The target was the cytochrome b5 heme-binding domain of Volvox carteri nitrate reductase [NADH]: PRQYTMEEVAAHNTEESCWFVHGGKVYDATPYLDEHPGGAESILIVAGADATDEFNSIHSSKAKAMLAQYYIGDLV

The starting binder was an antibody Fv: VH: QVQLVQSGAEVKKPGASVKVSCKAFGYTITFYIIHWVRQAPGQGLEWVGWIYAHSGRTRYAQKFQGRVTMTRDTSISTAYMELSRLRSDDTAVYYCARALFASPTYIDSWGQGTMVTVSS VL: DIQMTQSPSSVSASVGDRVTIACQASQYIRNDLNWYQQRPGKAPQLLIYAASNLHSGVPSRFSGSGSGTDFTLTINSLQPEDFATYYCQQLKNLVVTFGGGTKLEIK

The site combined a hydrophobic patch (target Leu44, Ile45, Val46 and Ile58) with the acidic Glu15, Glu41, Asp53 and Glu54. Below, binder residues are marked heavy or light, and all others belong to the target. Numbering is sequential along each chain. All structures and changes in binding were computed predictions, not laboratory measurements. Each round began from the best design so far, termed the template.

## Round 1

Tyrosine was put in place of light Arg30, which formed a salt bridge with target Glu41. The replacement was predicted to make a better binder and was carried forward. The tyrosine only grazed Gly38, but heavy Arg59 now paired with Glu15 and heavy Phe101 reached Phe55, suggesting an indirect benefit.

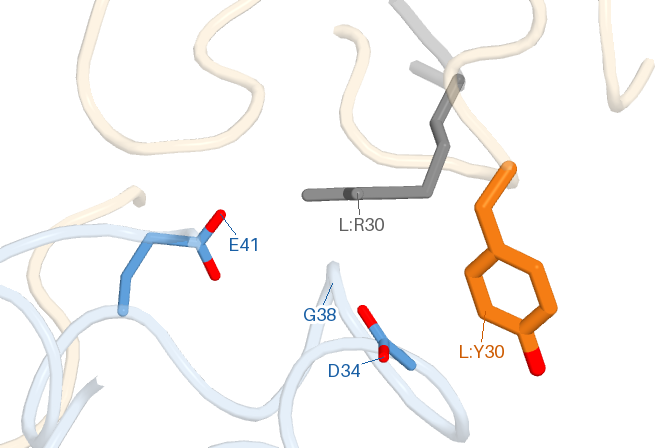
Tyrosine (orange) in place of light Arg30 (gray), with target Asp34, Gly38 and Glu41 (blue). In every panel, a dashed line is a polar contact in that particular model; only those that persist from model to model count as bonds in the text.

## Round 2

Leucine took the place of heavy Phe31 and light Tyr30, methionine of heavy Arg57, and lysine of light Asp32. The arginine had hydrogen-bonded to the target backbone at Asn13, Leu44, Ile45 and Ala47. The set was predicted to be highly detrimental to binding. No reliable pose emerged, though methionine's inability to donate those bonds may have contributed.

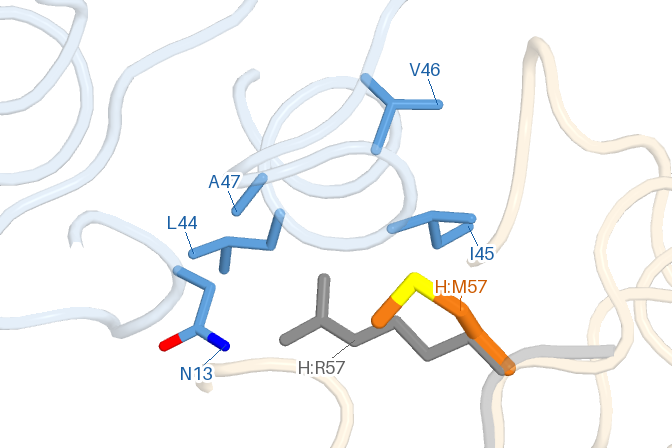
Methionine in place of heavy Arg57, laid onto the template's pose, with target Asn13, Leu44, Ile45 and Ala47.

## Round 3

Tyrosine stood in place of heavy Arg57, heavy Phe101 and light Leu94, and histidine in place of light Lys92. The phenylalanine had lain against Ser42, Ile45, Val46, Glu54, Phe55 and Ile58. These replacements were expected to weaken binding greatly. The pose shifted and heavy Tyr101 lost Phe55 and Ile58, perhaps because a hydroxyl suited that nonpolar surface poorly.

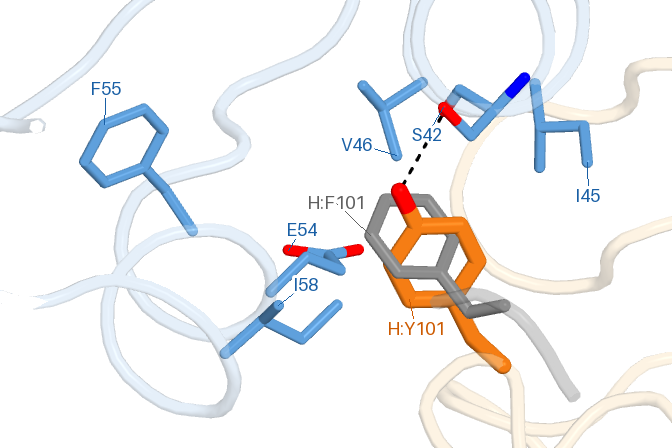
Tyrosine in place of heavy Phe101, with target Ser42, Phe55 and Ile58.

## Round 4

Methionine took the place of heavy Arg57, histidine of heavy Phe101, and phenylalanine of heavy Ala102 and light Asn93. The alanine had touched Ile58, and the asparagine Glu15, Glu41 and Leu44. Predicted binding went down sharply. Without a dependable pose, greater polarity and crowding near Ile58 remained only possible causes.

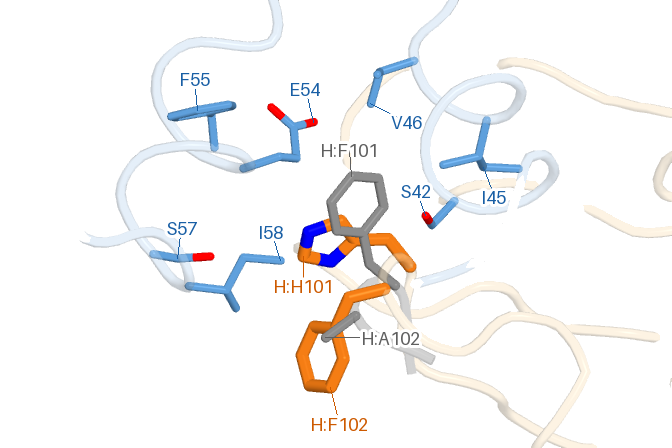
Histidine and phenylalanine in place of heavy Phe101 and Ala102, with target Val46, Phe55 and Ile58.

## Round 5

Lysine alone was put in place of heavy His54, which brushed Glu54. The predicted effect was weaker binding. The lysine formed salt bridges with Asp53 and Glu54, but heavy Phe31 lost Ser57, heavy Arg59 lost Glu15, and heavy Phe101 lost its backbone bond to Ser42. The new ion pairs, which carry a desolvation cost, apparently did not offset these losses.

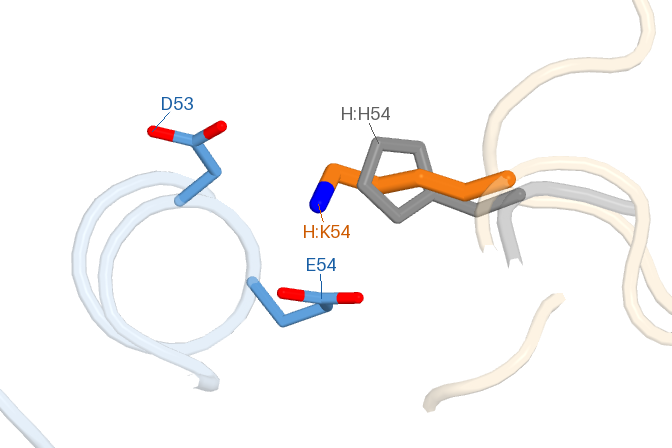
Lysine in place of heavy His54, with target Asp53 and Glu54.

## Round 6

Tryptophan took the place of heavy Phe31, leucine of heavy Ile33 and heavy Tyr52, and aspartate of light Leu94. The last three had all contacted Ile45. The predicted result was a far poorer binder. Its pose was uncertain, but a carboxylate beside Ile45 and Glu41 would plausibly have been unfavorable.

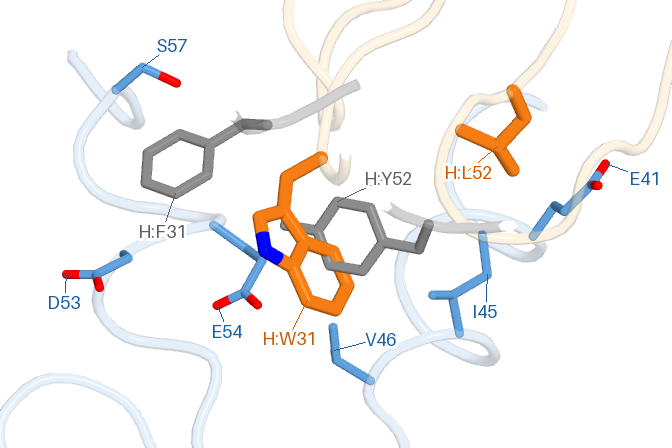
Tryptophan and leucine in place of heavy Phe31 and Tyr52, with target Ile45, Asp53 and Glu54.

## Round 7

Tryptophan was put in place of heavy Phe101, on the hydrophobic patch. Relative to the template, this was modelled as neutral for binding, and it was not retained. The indole kept the same packing partners except Ile45, while contacts elsewhere were both gained and lost. The site evidently had room for a larger ring.

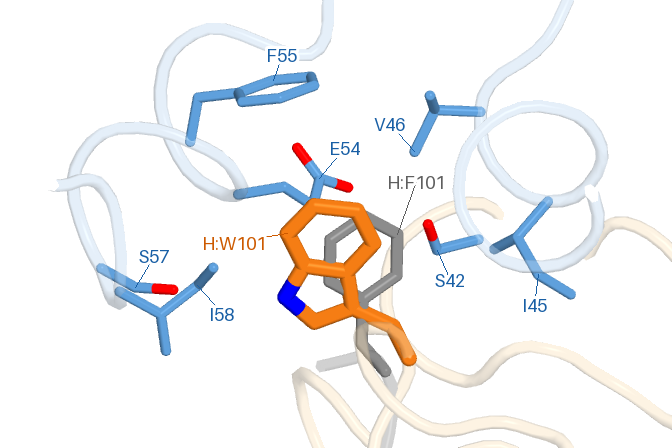
Tryptophan in place of heavy Phe101, with target Ile45, Val46, Phe55 and Ile58.

## Round 8

Lysine took the place of heavy His54, tryptophan of heavy Phe101, asparagine of light Asp32, and isoleucine of light Leu91. Both light residues had lain near Glu41, the aspartate sharing its charge. The combination was expected to weaken binding. The asparagine hydrogen-bonded to Glu41 and the lysine paired with Asp53 and Glu54, but lost contacts with Glu15, Ala47, Phe55 and Ser57 may have mattered more.

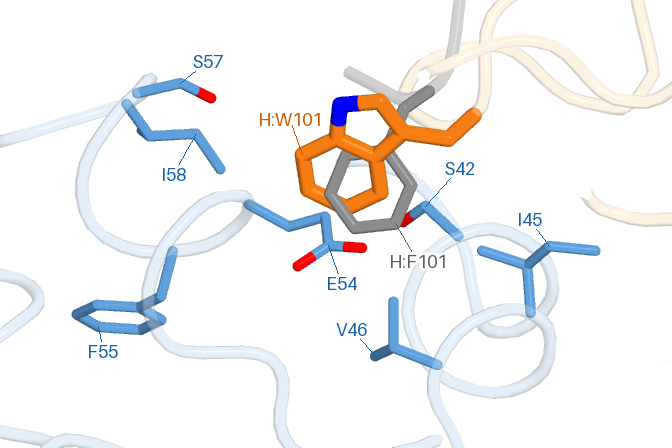
Tryptophan in place of heavy Phe101, with target Ser42, Glu54 and Phe55.

## Round 9

Leucine took the place of heavy Tyr52, asparagine of heavy Arg59, glutamate of heavy Ser103, and serine of light Asp32. The tyrosine had hydrogen-bonded to Glu54, and the arginine had paired with Glu15. Computed binding fell steeply, and the binder could not be placed reliably. Removing both interactions while adding an acid probably suited this acidic site poorly.

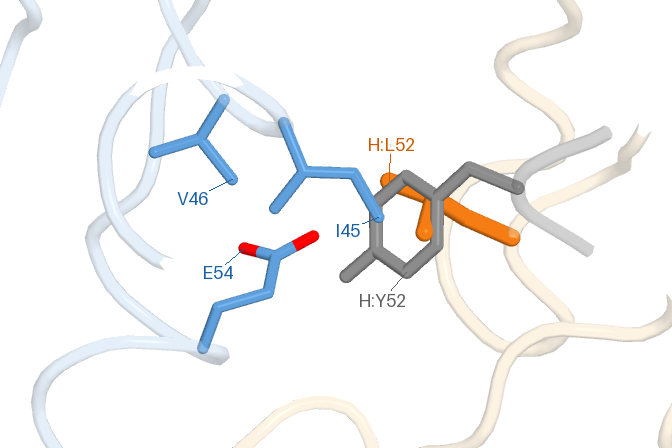
Leucine in place of heavy Tyr52, with target Ile45, Val46 and Glu54.

## Round 10

In the heavy chain, isoleucine took the place of Phe31, threonine of Arg59, methionine of Phe101, and leucine of Pro104. Heavy Phe31 had covered Asp53, Glu54 and Ser57. The expected effect was much weaker binding. The isoleucine reached only Glu54, the methionine only Ile45 and Ile58, and the Glu15 salt bridge disappeared. Aliphatic side chains seemed unable to match the rings' coverage.

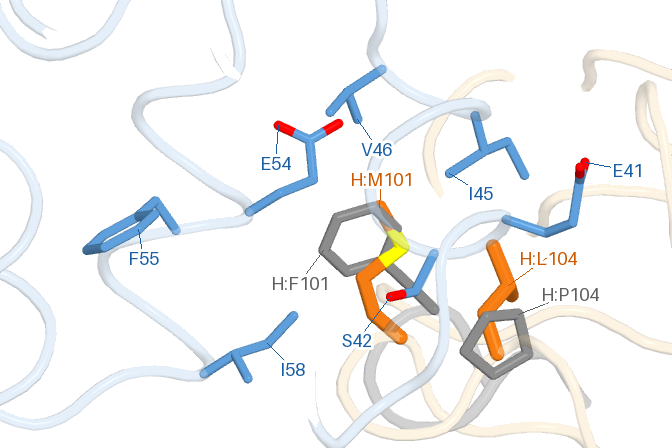
Methionine and leucine in place of heavy Phe101 and Pro104, with target Glu41, Ile45 and Ile58.

## Round 11

Tyrosine took the place of heavy Phe31, histidine of heavy Tyr52, asparagine of heavy Thr105, and serine of light Asp32. Heavy Tyr52 had spanned Ile45 and Glu54, and the threonine had touched Glu41. This was predicted to leave a much poorer binder. No trustworthy pose explained why, although histidine may have been too short for that span.

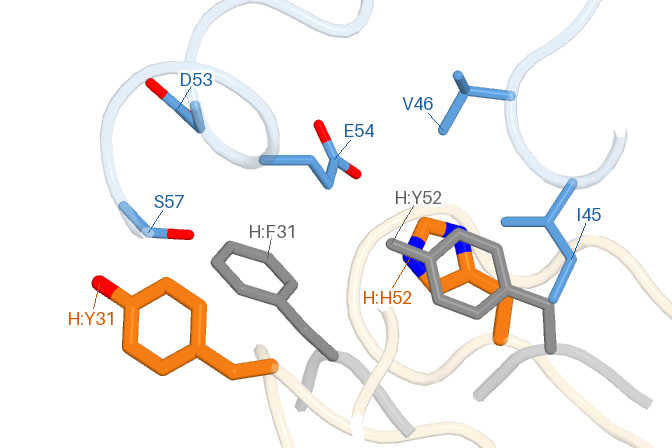
Histidine and tyrosine in place of heavy Tyr52 and Phe31, with target Ile45, Glu54 and Ser57.

## Round 12

Tyrosine took the place of heavy His54, lysine of heavy Phe101, histidine of light Asp32, and asparagine of light Lys92. Of these, the phenylalanine had made the broadest contact. The set was predicted to be very harmful to binding. The pose was unresolved, but burying a charge against Val46, Phe55 and Ile58 would presumably have been costly.

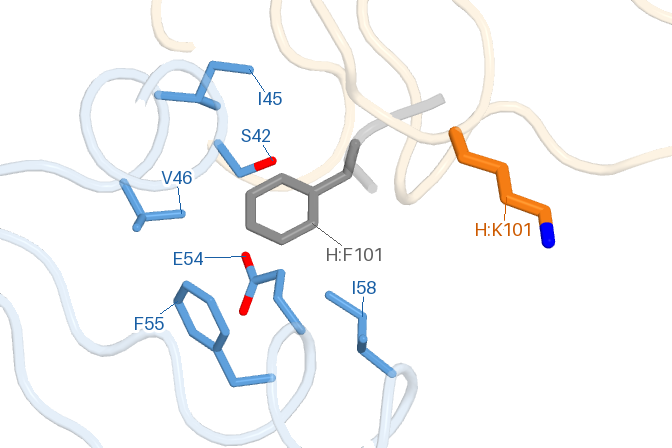
Lysine in place of heavy Phe101, laid onto the template's pose, with target Val46, Phe55 and Ile58.

## Round 13

Glutamine took the place of heavy Tyr52, tyrosine of heavy Arg57, arginine of light Lys92, and histidine of light Asn93. Both heavy residues had engaged Ile45, and both light residues Glu41. Binding was expected to weaken severely. No clear pose formed, possibly because two hydrogen-bonding anchors in CDR-H2 changed together.

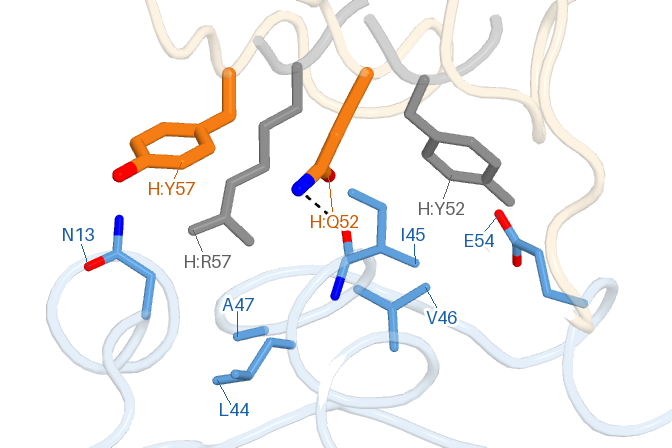
Glutamine and tyrosine in place of heavy Tyr52 and Arg57, with target Asn13, Ile45 and Glu54.

## Round 14

Lysine took the place of heavy His54, tryptophan of heavy Phe101, asparagine of heavy Thr105, and isoleucine of light Val95. The threonine had rested on Glu41, whereas the valine had no lasting target contact. Predicted binding went up, and all four replacements entered the template.

The lysine formed a salt bridge with Glu54, the tryptophan covered Val46, Phe55 and Ile58, and light Leu91 settled against Glu41. Neither the asparagine nor the isoleucine steadily touched the target. Since lysine and tryptophan had not helped singly, the gain presumably depended on the combination, in a way the contacts did not explain.

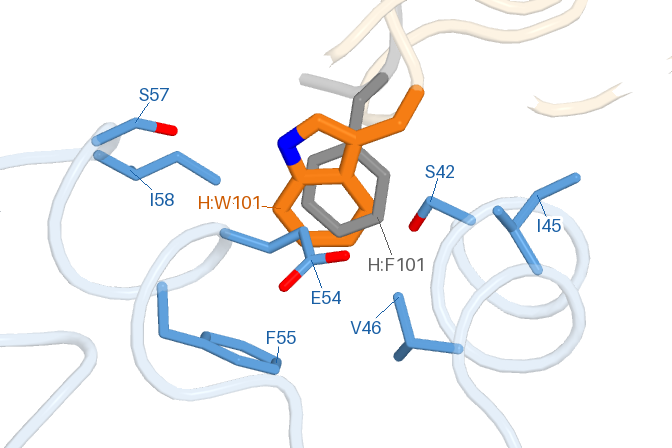
Tryptophan in place of heavy Phe101, with target Val46, Glu54, Phe55 and Ile58.

## Round 15

Phenylalanine took the place of heavy Leu100, alanine of heavy Pro104, leucine of heavy Ile107, and methionine of light Leu91. The proline had touched Glu41 and Ser42, light Leu91 had touched Glu41, and the others had no steady contact. The predicted effect was stronger binding, and all four were kept.

Heavy Phe100 reached Ile58, and the backbones of heavy Ala104 and heavy Trp101 bonded to Ser42. The tryptophan also hydrogen-bonded to Ser57 and the Glu54 backbone. Removing proline frees a backbone amide and may have let CDR-H3 seat more closely, although no replacement was tested alone.

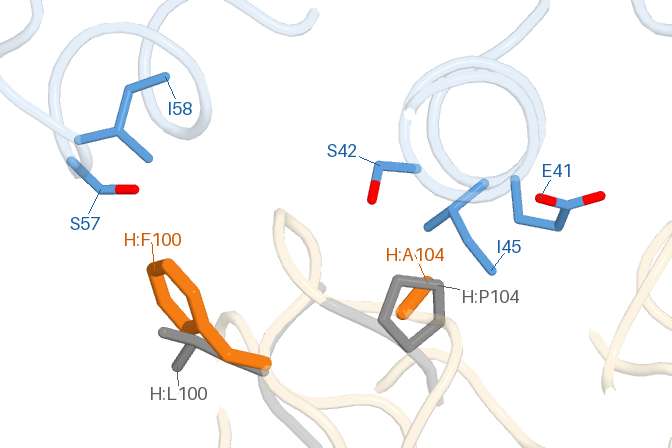
Alanine and phenylalanine in place of heavy Pro104 and Leu100, with target Glu41, Ser42 and Ile58.

## Round 16

Serine was put in place of heavy Arg57, which bonded to the backbone of Asn13, Leu44 and Ile45. Against the template, this was predicted to leave a poorer binder. Serine made no steady contact, heavy Phe100 left Ile58, and heavy Ala104 lost its bond to Ser42. Arginine's long reach therefore appeared to steady the wider interface.

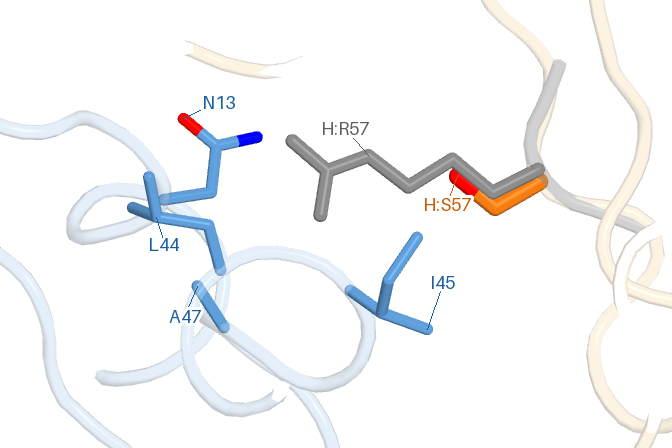
Serine in place of heavy Arg57, with target Asn13, Leu44, Ile45 and Ala47.

## The resulting design

The best design came from round 15, with a confidently modelled interface and far better predicted binding than the start: VH: QVQLVQSGAEVKKPGASVKVSCKAFGYTITFYIIHWVRQAPGQGLEWVGWIYAKSGRTRYAQKFQGRVTMTRDTSISTAYMELSRLRSDDTAVYYCARAFWASANYLDSWGQGTMVTVSS VL: DIQMTQSPSSVSASVGDRVTIACQASQYIYNDLNWYQQRPGKAPQLLIYAASNLHSGVPSRFSGSGSGTDFTLTINSLQPEDFATYYCQQMKNLIVTFGGGTKLEIK

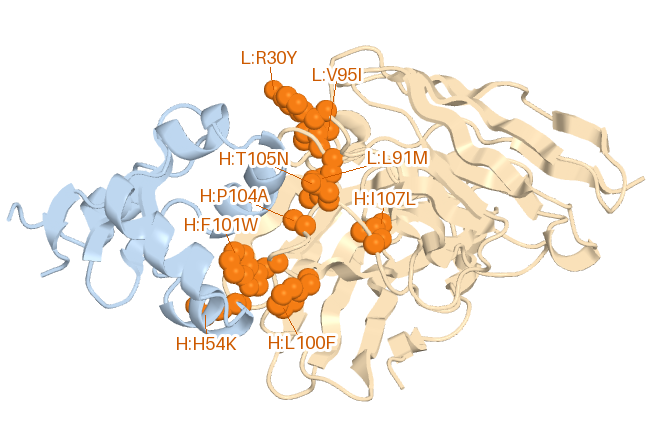
The final complex, with the target pale blue, the binder pale orange and side chains differing from the start as orange spheres.

The predictions favored a large, mostly nonpolar ring at heavy position 101, phenylalanine or tryptophan, over target Val46, Phe55 and Ile58. In the best design, heavy Phe100 joined it at Ile58, and a loop carrying heavy Ala104 offered backbone bonds to Ser42. Heavy Ile33, heavy Trp50, heavy Tyr52 and light Leu94 enclosed Ile45, while heavy Phe31 covered Asp53, Glu54 and Ser57. The favored polar anchors were heavy Arg57 on the target backbone and heavy Tyr52 on Glu54, and tyrosine was preferred to arginine at light position 30.

The predictions disfavored shortening heavy Arg57, as well as combinations that replaced heavy Phe31 or heavy Tyr52 or put a polar, charged or aliphatic residue at heavy position 101, although individual blame there remained uncertain. Despite the site's acidity, an added salt bridge was not enough to improve predicted binding, and heavy Lys54 was favored only alongside other replacements.